The target is a site-specific DNA-methyltransferase (adenine-specific).

Target sequence: MSSPIIPWMGGKRRMAKHILPEFPAHECYVEPFCGGAAMFFMKEPSKVEVINDFDGEVVNLYRVVAHHLDELVRQFRWSLVSRTMFEWTNMQVPQTLTDIQRAARFFYLQQTCFGAKPVSRTFGTATTTPPRLNLLRIEEKLSEAHLRLSRTTVEHLDWQACIKRYDREHTLFYLDPPYLETAGYSPGEFGVEQYQVMAALAGSIKGRMVISINDHPLIREVFAGLRLKEVPFRHNVGGKGGKEVTELIYFNW

Starting minibinder sequence: SEEDEELDIFAENLRPVLQSLVAALRAGADPAAVKRTIRELFYVFKFELQFFPELDAEFLEALR

Predicted starting complex, target first:
Amino acid sequence: MSSPIIPWMGGKRRMAKHILPEFPAHECYVEPFCGGAAMFFMKEPSKVEVINDFDGEVVNLYRVVAHHLDELVRQFRWSLVSRTMFEWTNMQVPQTLTDIQRAARFFYLQQTCFGAKPVSRTFGTATTTPPRLNLLRIEEKLSEAHLRLSRTTVEHLDWQACIKRYDREHTLFYLDPPYLETAGYSPGEFGVEQYQVMAALAGSIKGRMVISINDHPLIREVFAGLRLKEVPFRHNVGGKGGKEVTELIYFNW
Amino acid sequence: SEEDEELDIFAENLRPVLQSLVAALRAGADPAAVKRTIRELFYVFKFELQFFPELDAEFLEALR
């Protein structure tokens, strides 16, 4: 029905086609690691919906889209004529900005890192920033997301606290945790030991849990007690033969 | 397929950005800002980044 507002990636559509049909009946849907929230935006709405992230910038974006759409869109109308906003994201500390400015900065950074140049050639002559047509598409996407988020709770909790808060027999949790190999190896908010905690929670909660994570021998060992669906994906991104990756989808039922 | 075309578009847009960030990190130019940008990319696009050959041991080490 709706589309994600953090840059949409084709692999997420392929993933949703394999995951959404596996979702059981539920009255409450919760994403403790929502990120781009692709699954949430593509899923049919349920009575109660919660998206959660530990990243305050992600949470702020969704709250601003839900509650301050007009002000957010106004930020883009004033800033999209130059590279100034992109340069600001590289030099400004987010704490010096209002919540609406932080949301605009975060969204713009995501958009400009990935899609501005080819879109510009398709819809205009701008070479560094989206043209006026891109603003129209941004407004359309944000308006659709606004409607989708109007009944959604946006939490800013640690993932375990989020699960504890919403765990009921009628709750479905969709977990898209960090991949083992990525996001740096610095110790921090999500260490390797937390996958073991996640596997234990899958066995003990009242609700149902779906976990999506990339293939790795350690992940297979940690989640060995859970039902597994393997989904292979192949793509020739590097221009040399296909590269295959496998997503592991675990279920606590 | 439509999904293949979307990944092709994504790859064309992302590859120059990623190569530029890796080069900047290796050159030592403002490493905190470069690492922050890379971490934001991995947080949002972790699935798609798996397909990139630039994600090798050397790149992951530079991220630390």

Every structure and effect described here is a computed prediction, with nothing measured in a lab.

What happens with the swap Y43→K, in the binder's second helix? It is expected to make no real difference, so the starting design remains the incumbent, the best design so far. Neither version can be placed reliably on the target, which leaves no contacts to compare.

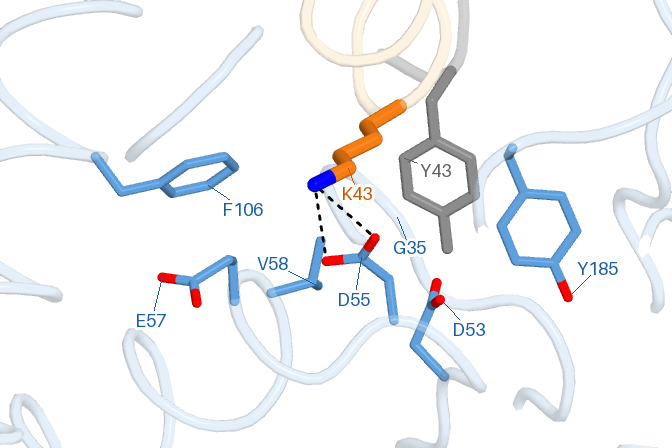
Y43→K near target D53, D55, E57 and F106, with the old side chain in gray, the new one in orange and target residues in blue. The close-ups each come from a single predicted structure, whose polar contacts are dashed; the description keeps to bonds found in a majority of the models.

How does R36→Q, in the same helix, fare? Predicted binding stays about level, and the incumbent keeps R36. With either charged arginine or neutral glutamine here, the binder has no well-defined position on the target.

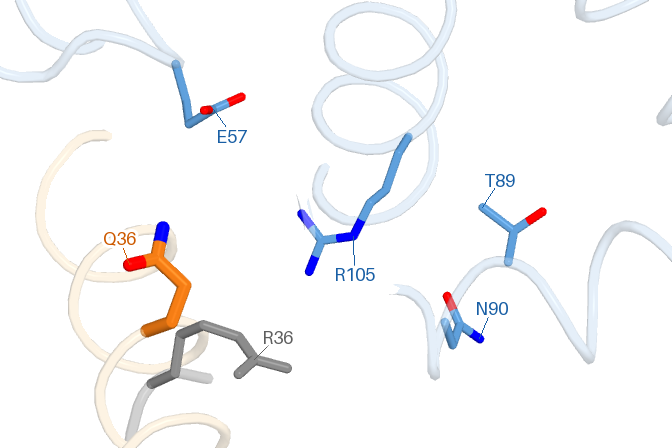
R36→Q with target E57, T89, N90 and R105.

What about F42→R, also in helix 2? This swap is predicted to stabilize the complex greatly, and the variant becomes the incumbent. The binder now takes a definite pose, in which R42 forms a salt bridge with target E181. A positive side chain probably suits this acidic spot much better than a nonpolar ring.

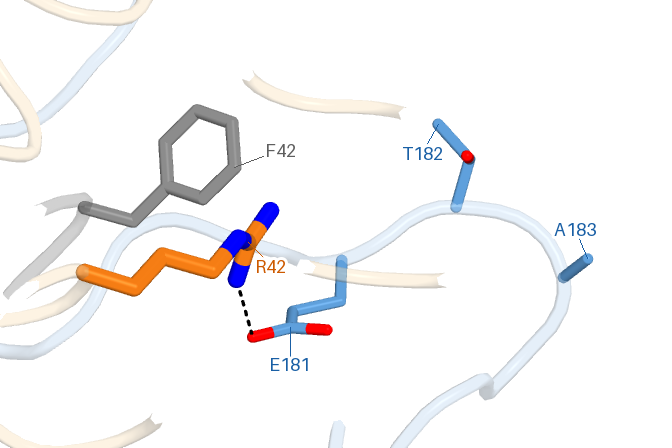
F42→R beside target E181, T182 and A183.

What comes of combining I9→N and E12→A in helix 1 with L63→V in helix 3? Together they are expected to help, and all three are carried forward. Binder I9 lies against target A116 and K117, while N9 keeps only K117. A12 grazes target P118, where E12 had no lasting contact, and position 63 has no steady partner either way. A salt bridge from binder R39 to target E189 is also lost. These contacts do not explain the gain, and no single swap can take the credit.

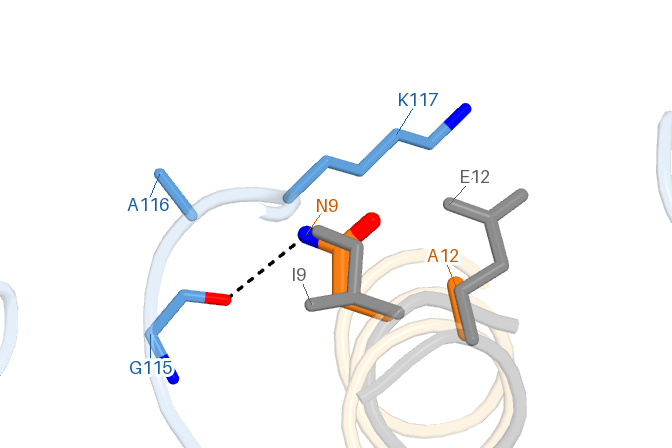
I9→N and E12→A near target G115, A116 and K117.

What does Q19→E do in helix 1? It is expected neither to help nor to hurt, and the incumbent stands. Neither side chain holds a contact with the target, so the added charge presumably has little to act on.

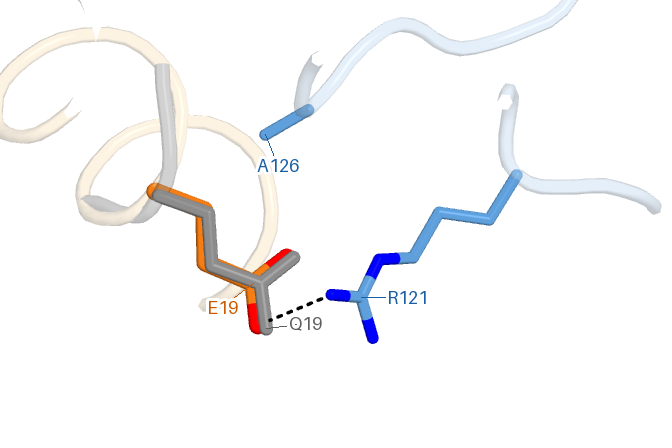
Q19→E with target R121 and A126.

How does the complex respond to Y43→W in helix 2? The swap is predicted to destabilize it, so Y43 stays. The tyrosine fits against target G35, D53 and P178 and hydrogen-bonds to D53. Tryptophan keeps that bond but rests on target F33, G35, P177 and P178. Nearby, binder K46 trades its packing on target P178 for a bond to the backbone of P177, while binder V44 and F47 lose target I6 and K12, respectively. The larger ring may be unsettling its neighbors. Lysine's earlier lack of effect says little about this pocket, since that design had no settled pose to lose.

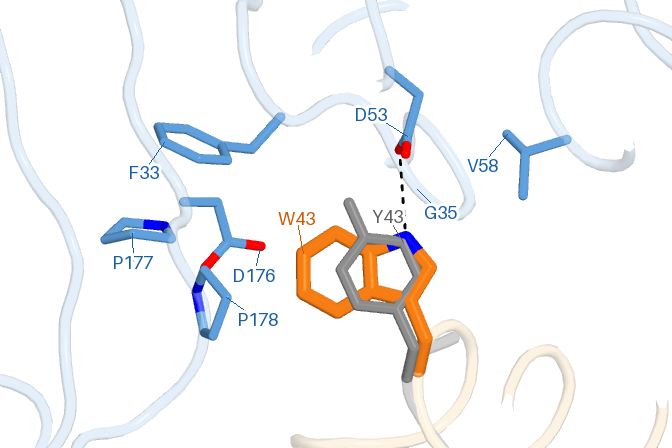
Y43→W among target F33, G35, D53, P177 and P178.

What follows from A29→I, in the loop before helix 2? The predicted effect is negligible, and the swap is not kept. A glancing contact with target N90 becomes one with V93. Binder D30 and F51 gain target V93 and K243, while binder E6 loses target M9, changes that seem to add up to little.

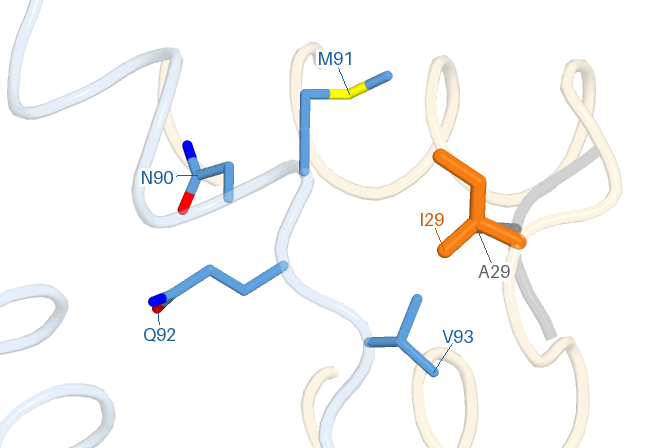
A29→I alongside target N90, M91, Q92 and V93.

And E48→L, in helix 2? This one is expected to hurt badly, and E48 is retained. The glutamate only brushes target W8 and K12, yet with leucine the binder no longer finds a reliable pose. Such light contacts do not account for so large an effect, although a longer-range attraction to the positive K12 might contribute.

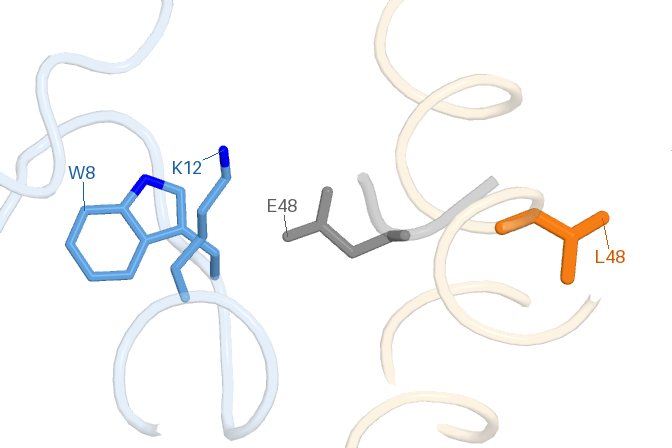
E48→L, laid onto the incumbent's pose, with target W8 and K12.

Where does K46→Y, in helix 2, lead? It is predicted to destabilize the complex severely, leaving the incumbent in place. K46 forms a salt bridge with target D176, hydrogen-bonds to its backbone, and lies along P178 and Y179. Tyrosine still bonds to D176 and touches Y179, but has no charge to offer. Binder R42 also loses its salt bridge with target E181. New contacts from binder E6, N9 and R42 to target R13, A116 and T182 do not compensate, which suggests that the two lost charge pairs matter more.

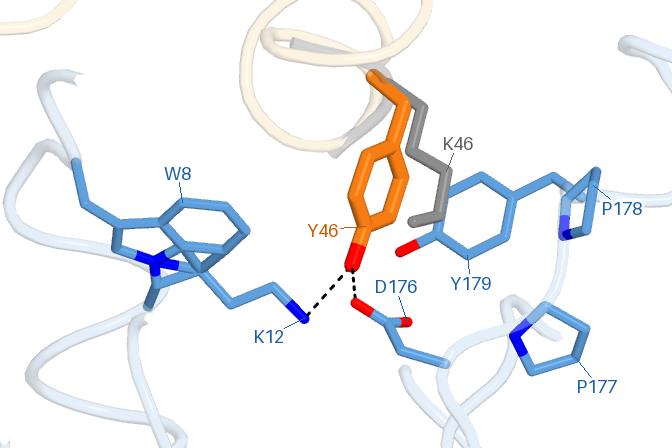
K46→Y with target D176, P177, P178 and Y179.

What is the effect of N13→R in helix 1? The variant is set aside, as the swap is expected to hurt a great deal. N13 hydrogen-bonds to the target backbone at C113 and A116, and to target R132. Arginine rests against C113 and F114 but makes none of those bonds. The binder shifts, parting its E3 from target R14 and its D4 from target N236. A short amide apparently fits this loop in a way that a long, charged side chain cannot.

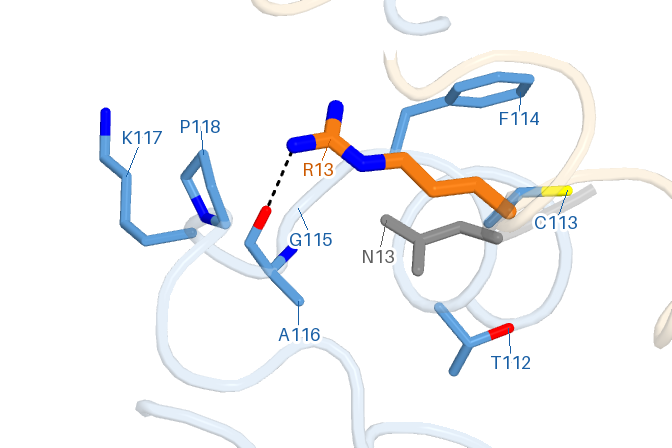
N13→R beside the target stretch from T112 to P118.

How does R42→P play out in helix 2? A large destabilization of the complex is predicted, so R42 stays. The salt bridge to target E181 disappears, and so does any dependable pose. Proline may distort the helix, but helix-compatible phenylalanine also left the binder unplaced, so the missing charge pair is the likelier common cause.

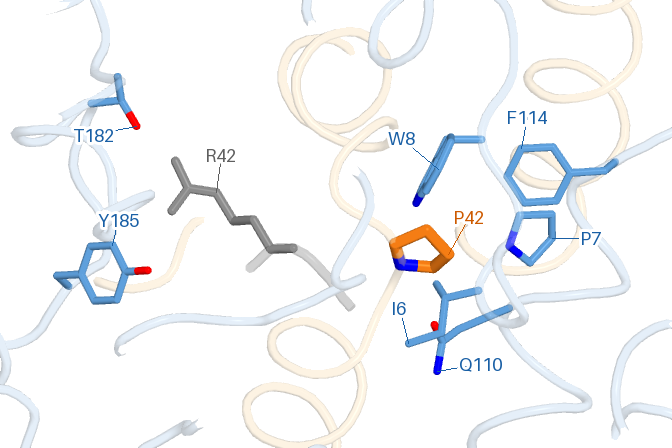
R42→P, laid onto the incumbent's pose, with target W8, Q110, F114, T182 and Y185.

What about D4→S, near the start of helix 1? It is expected to hurt, and the incumbent keeps D4. The aspartate sits against target H235 and N236 and hydrogen-bonds to both, including the backbone of N236. Serine only skims them, probably because it is too short. Farther along the helix, binder N9 and F10 lose their packing against target K117 and C113.

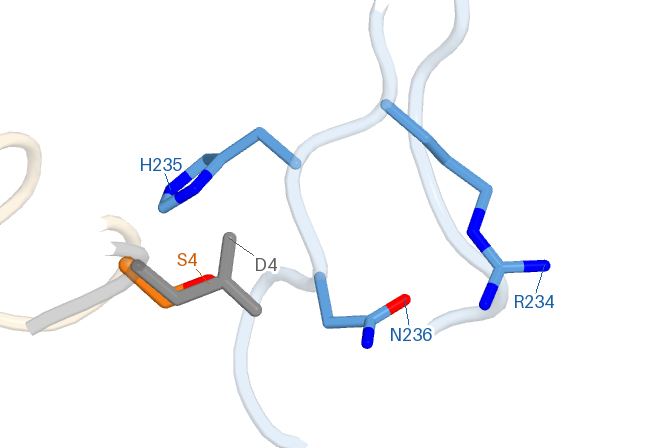
D4→S next to target R234, H235 and N236.

What does P53→E bring to helix 3? The prediction is that it destabilizes the complex, so it is dropped. Proline hardly reaches target K243, whereas glutamate packs against it and forms a salt bridge. Binder F51 gains K243 too, and binder K46 exchanges its packing on target P178 for a backbone bond to P177. The contacts give no clear reason for the setback, and they show that a new salt bridge need not improve a design.

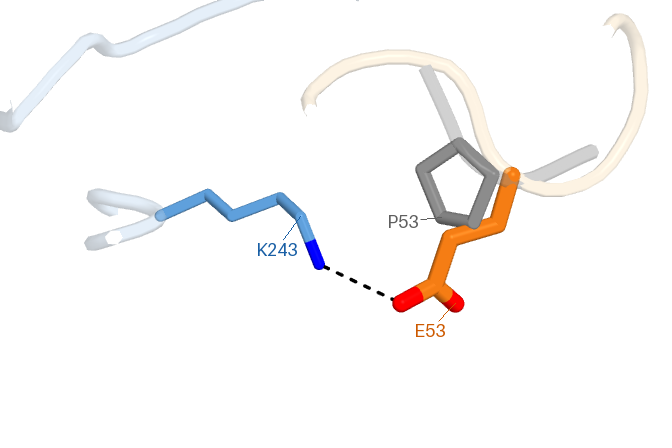
P53→E with target K243.

How does E40→S, in helix 2, turn out? It is expected to help, and this variant takes over as the incumbent. E40 lies against target D55, E57 and F106, with its negative charge close to that of D55. Serine hydrogen-bonds to D55 while still touching the other two. Binder R36 gains a salt bridge with target E57, and binder D30 and L41 meet target P94 and F106, though binder F47 loses target G11. Relief of charge repulsion in this acidic patch is the likely explanation.

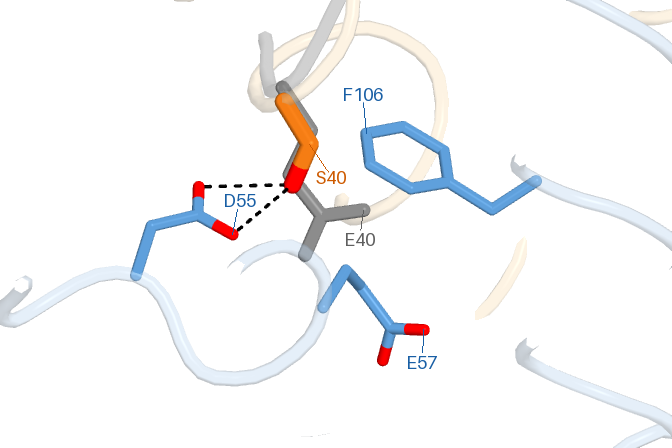
E40→S facing target D55, E57 and F106.

What happens with K46→R in helix 2? The predicted stability of the complex is essentially unchanged, and K46 remains. Arginine preserves the salt bridge and backbone bond to target D176 and the contact with Y179. It adds a bond to the backbone of target P177 and gives up packing on P178. Set beside the tyrosine variant, this suggests that positive charge matters more here than exact shape.

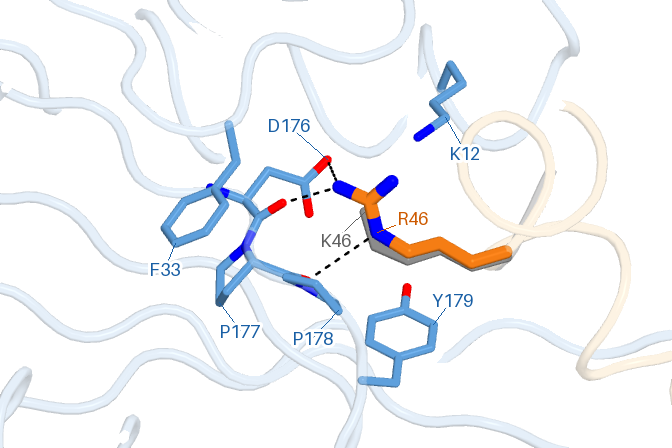
K46→R among target D176, P177, P178 and Y179.

The best design overall carries I9→N, E12→A, E40→S, F42→R and L63→V, and is predicted to form a far more stable complex than the starting design.

Final sequence: SEEDEELDNFAANLRPVLQSLVAALRAGADPAAVKRTIRSLRYVFKFELQFFPELDAEFLEAVR

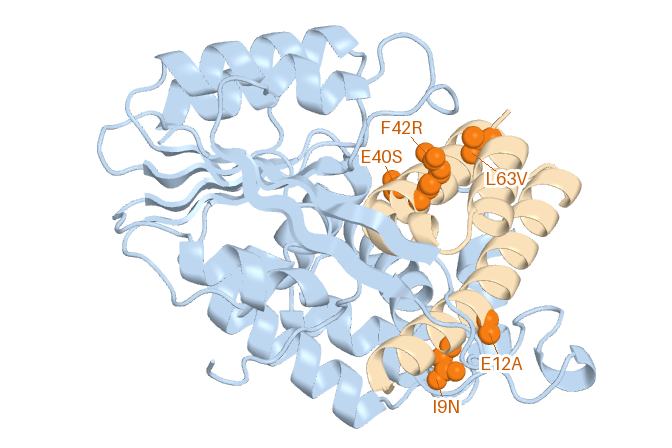
The whole final complex, with the target in pale blue, the binder in pale orange and the side chains that differ from the start as orange spheres.

What, then, does this target want from a binder? The predictions favor a second helix that complements the target's acidic residues. That means arginine at binder position 42 for target E181, lysine or arginine at 46 for target D176, and a small, neutral hydrogen-bonding residue such as serine at 40 beside target D55. Tyrosine is preferred to tryptophan at 43, against target D53 and P178, and glutamate to leucine at 48, for less evident reasons.

In helix 1, the predictions favor short polar side chains that reach the target's backbone: D4 at target N236, and N13 at target C113 and A116. Aromatic packing rounds out the modelled interface, with binder F10 and F45 on target C113 and F114, and binder F47 and F51 on target F233, though no variant tests these positions.

The predictions disfavor removing the positive charge at binder position 42 or 46, placing an acid at 40 or 53, enlarging 13 or 43, and shortening 4. Positions 19 and 29, which make little or no contact, appear tolerant of the swaps tried.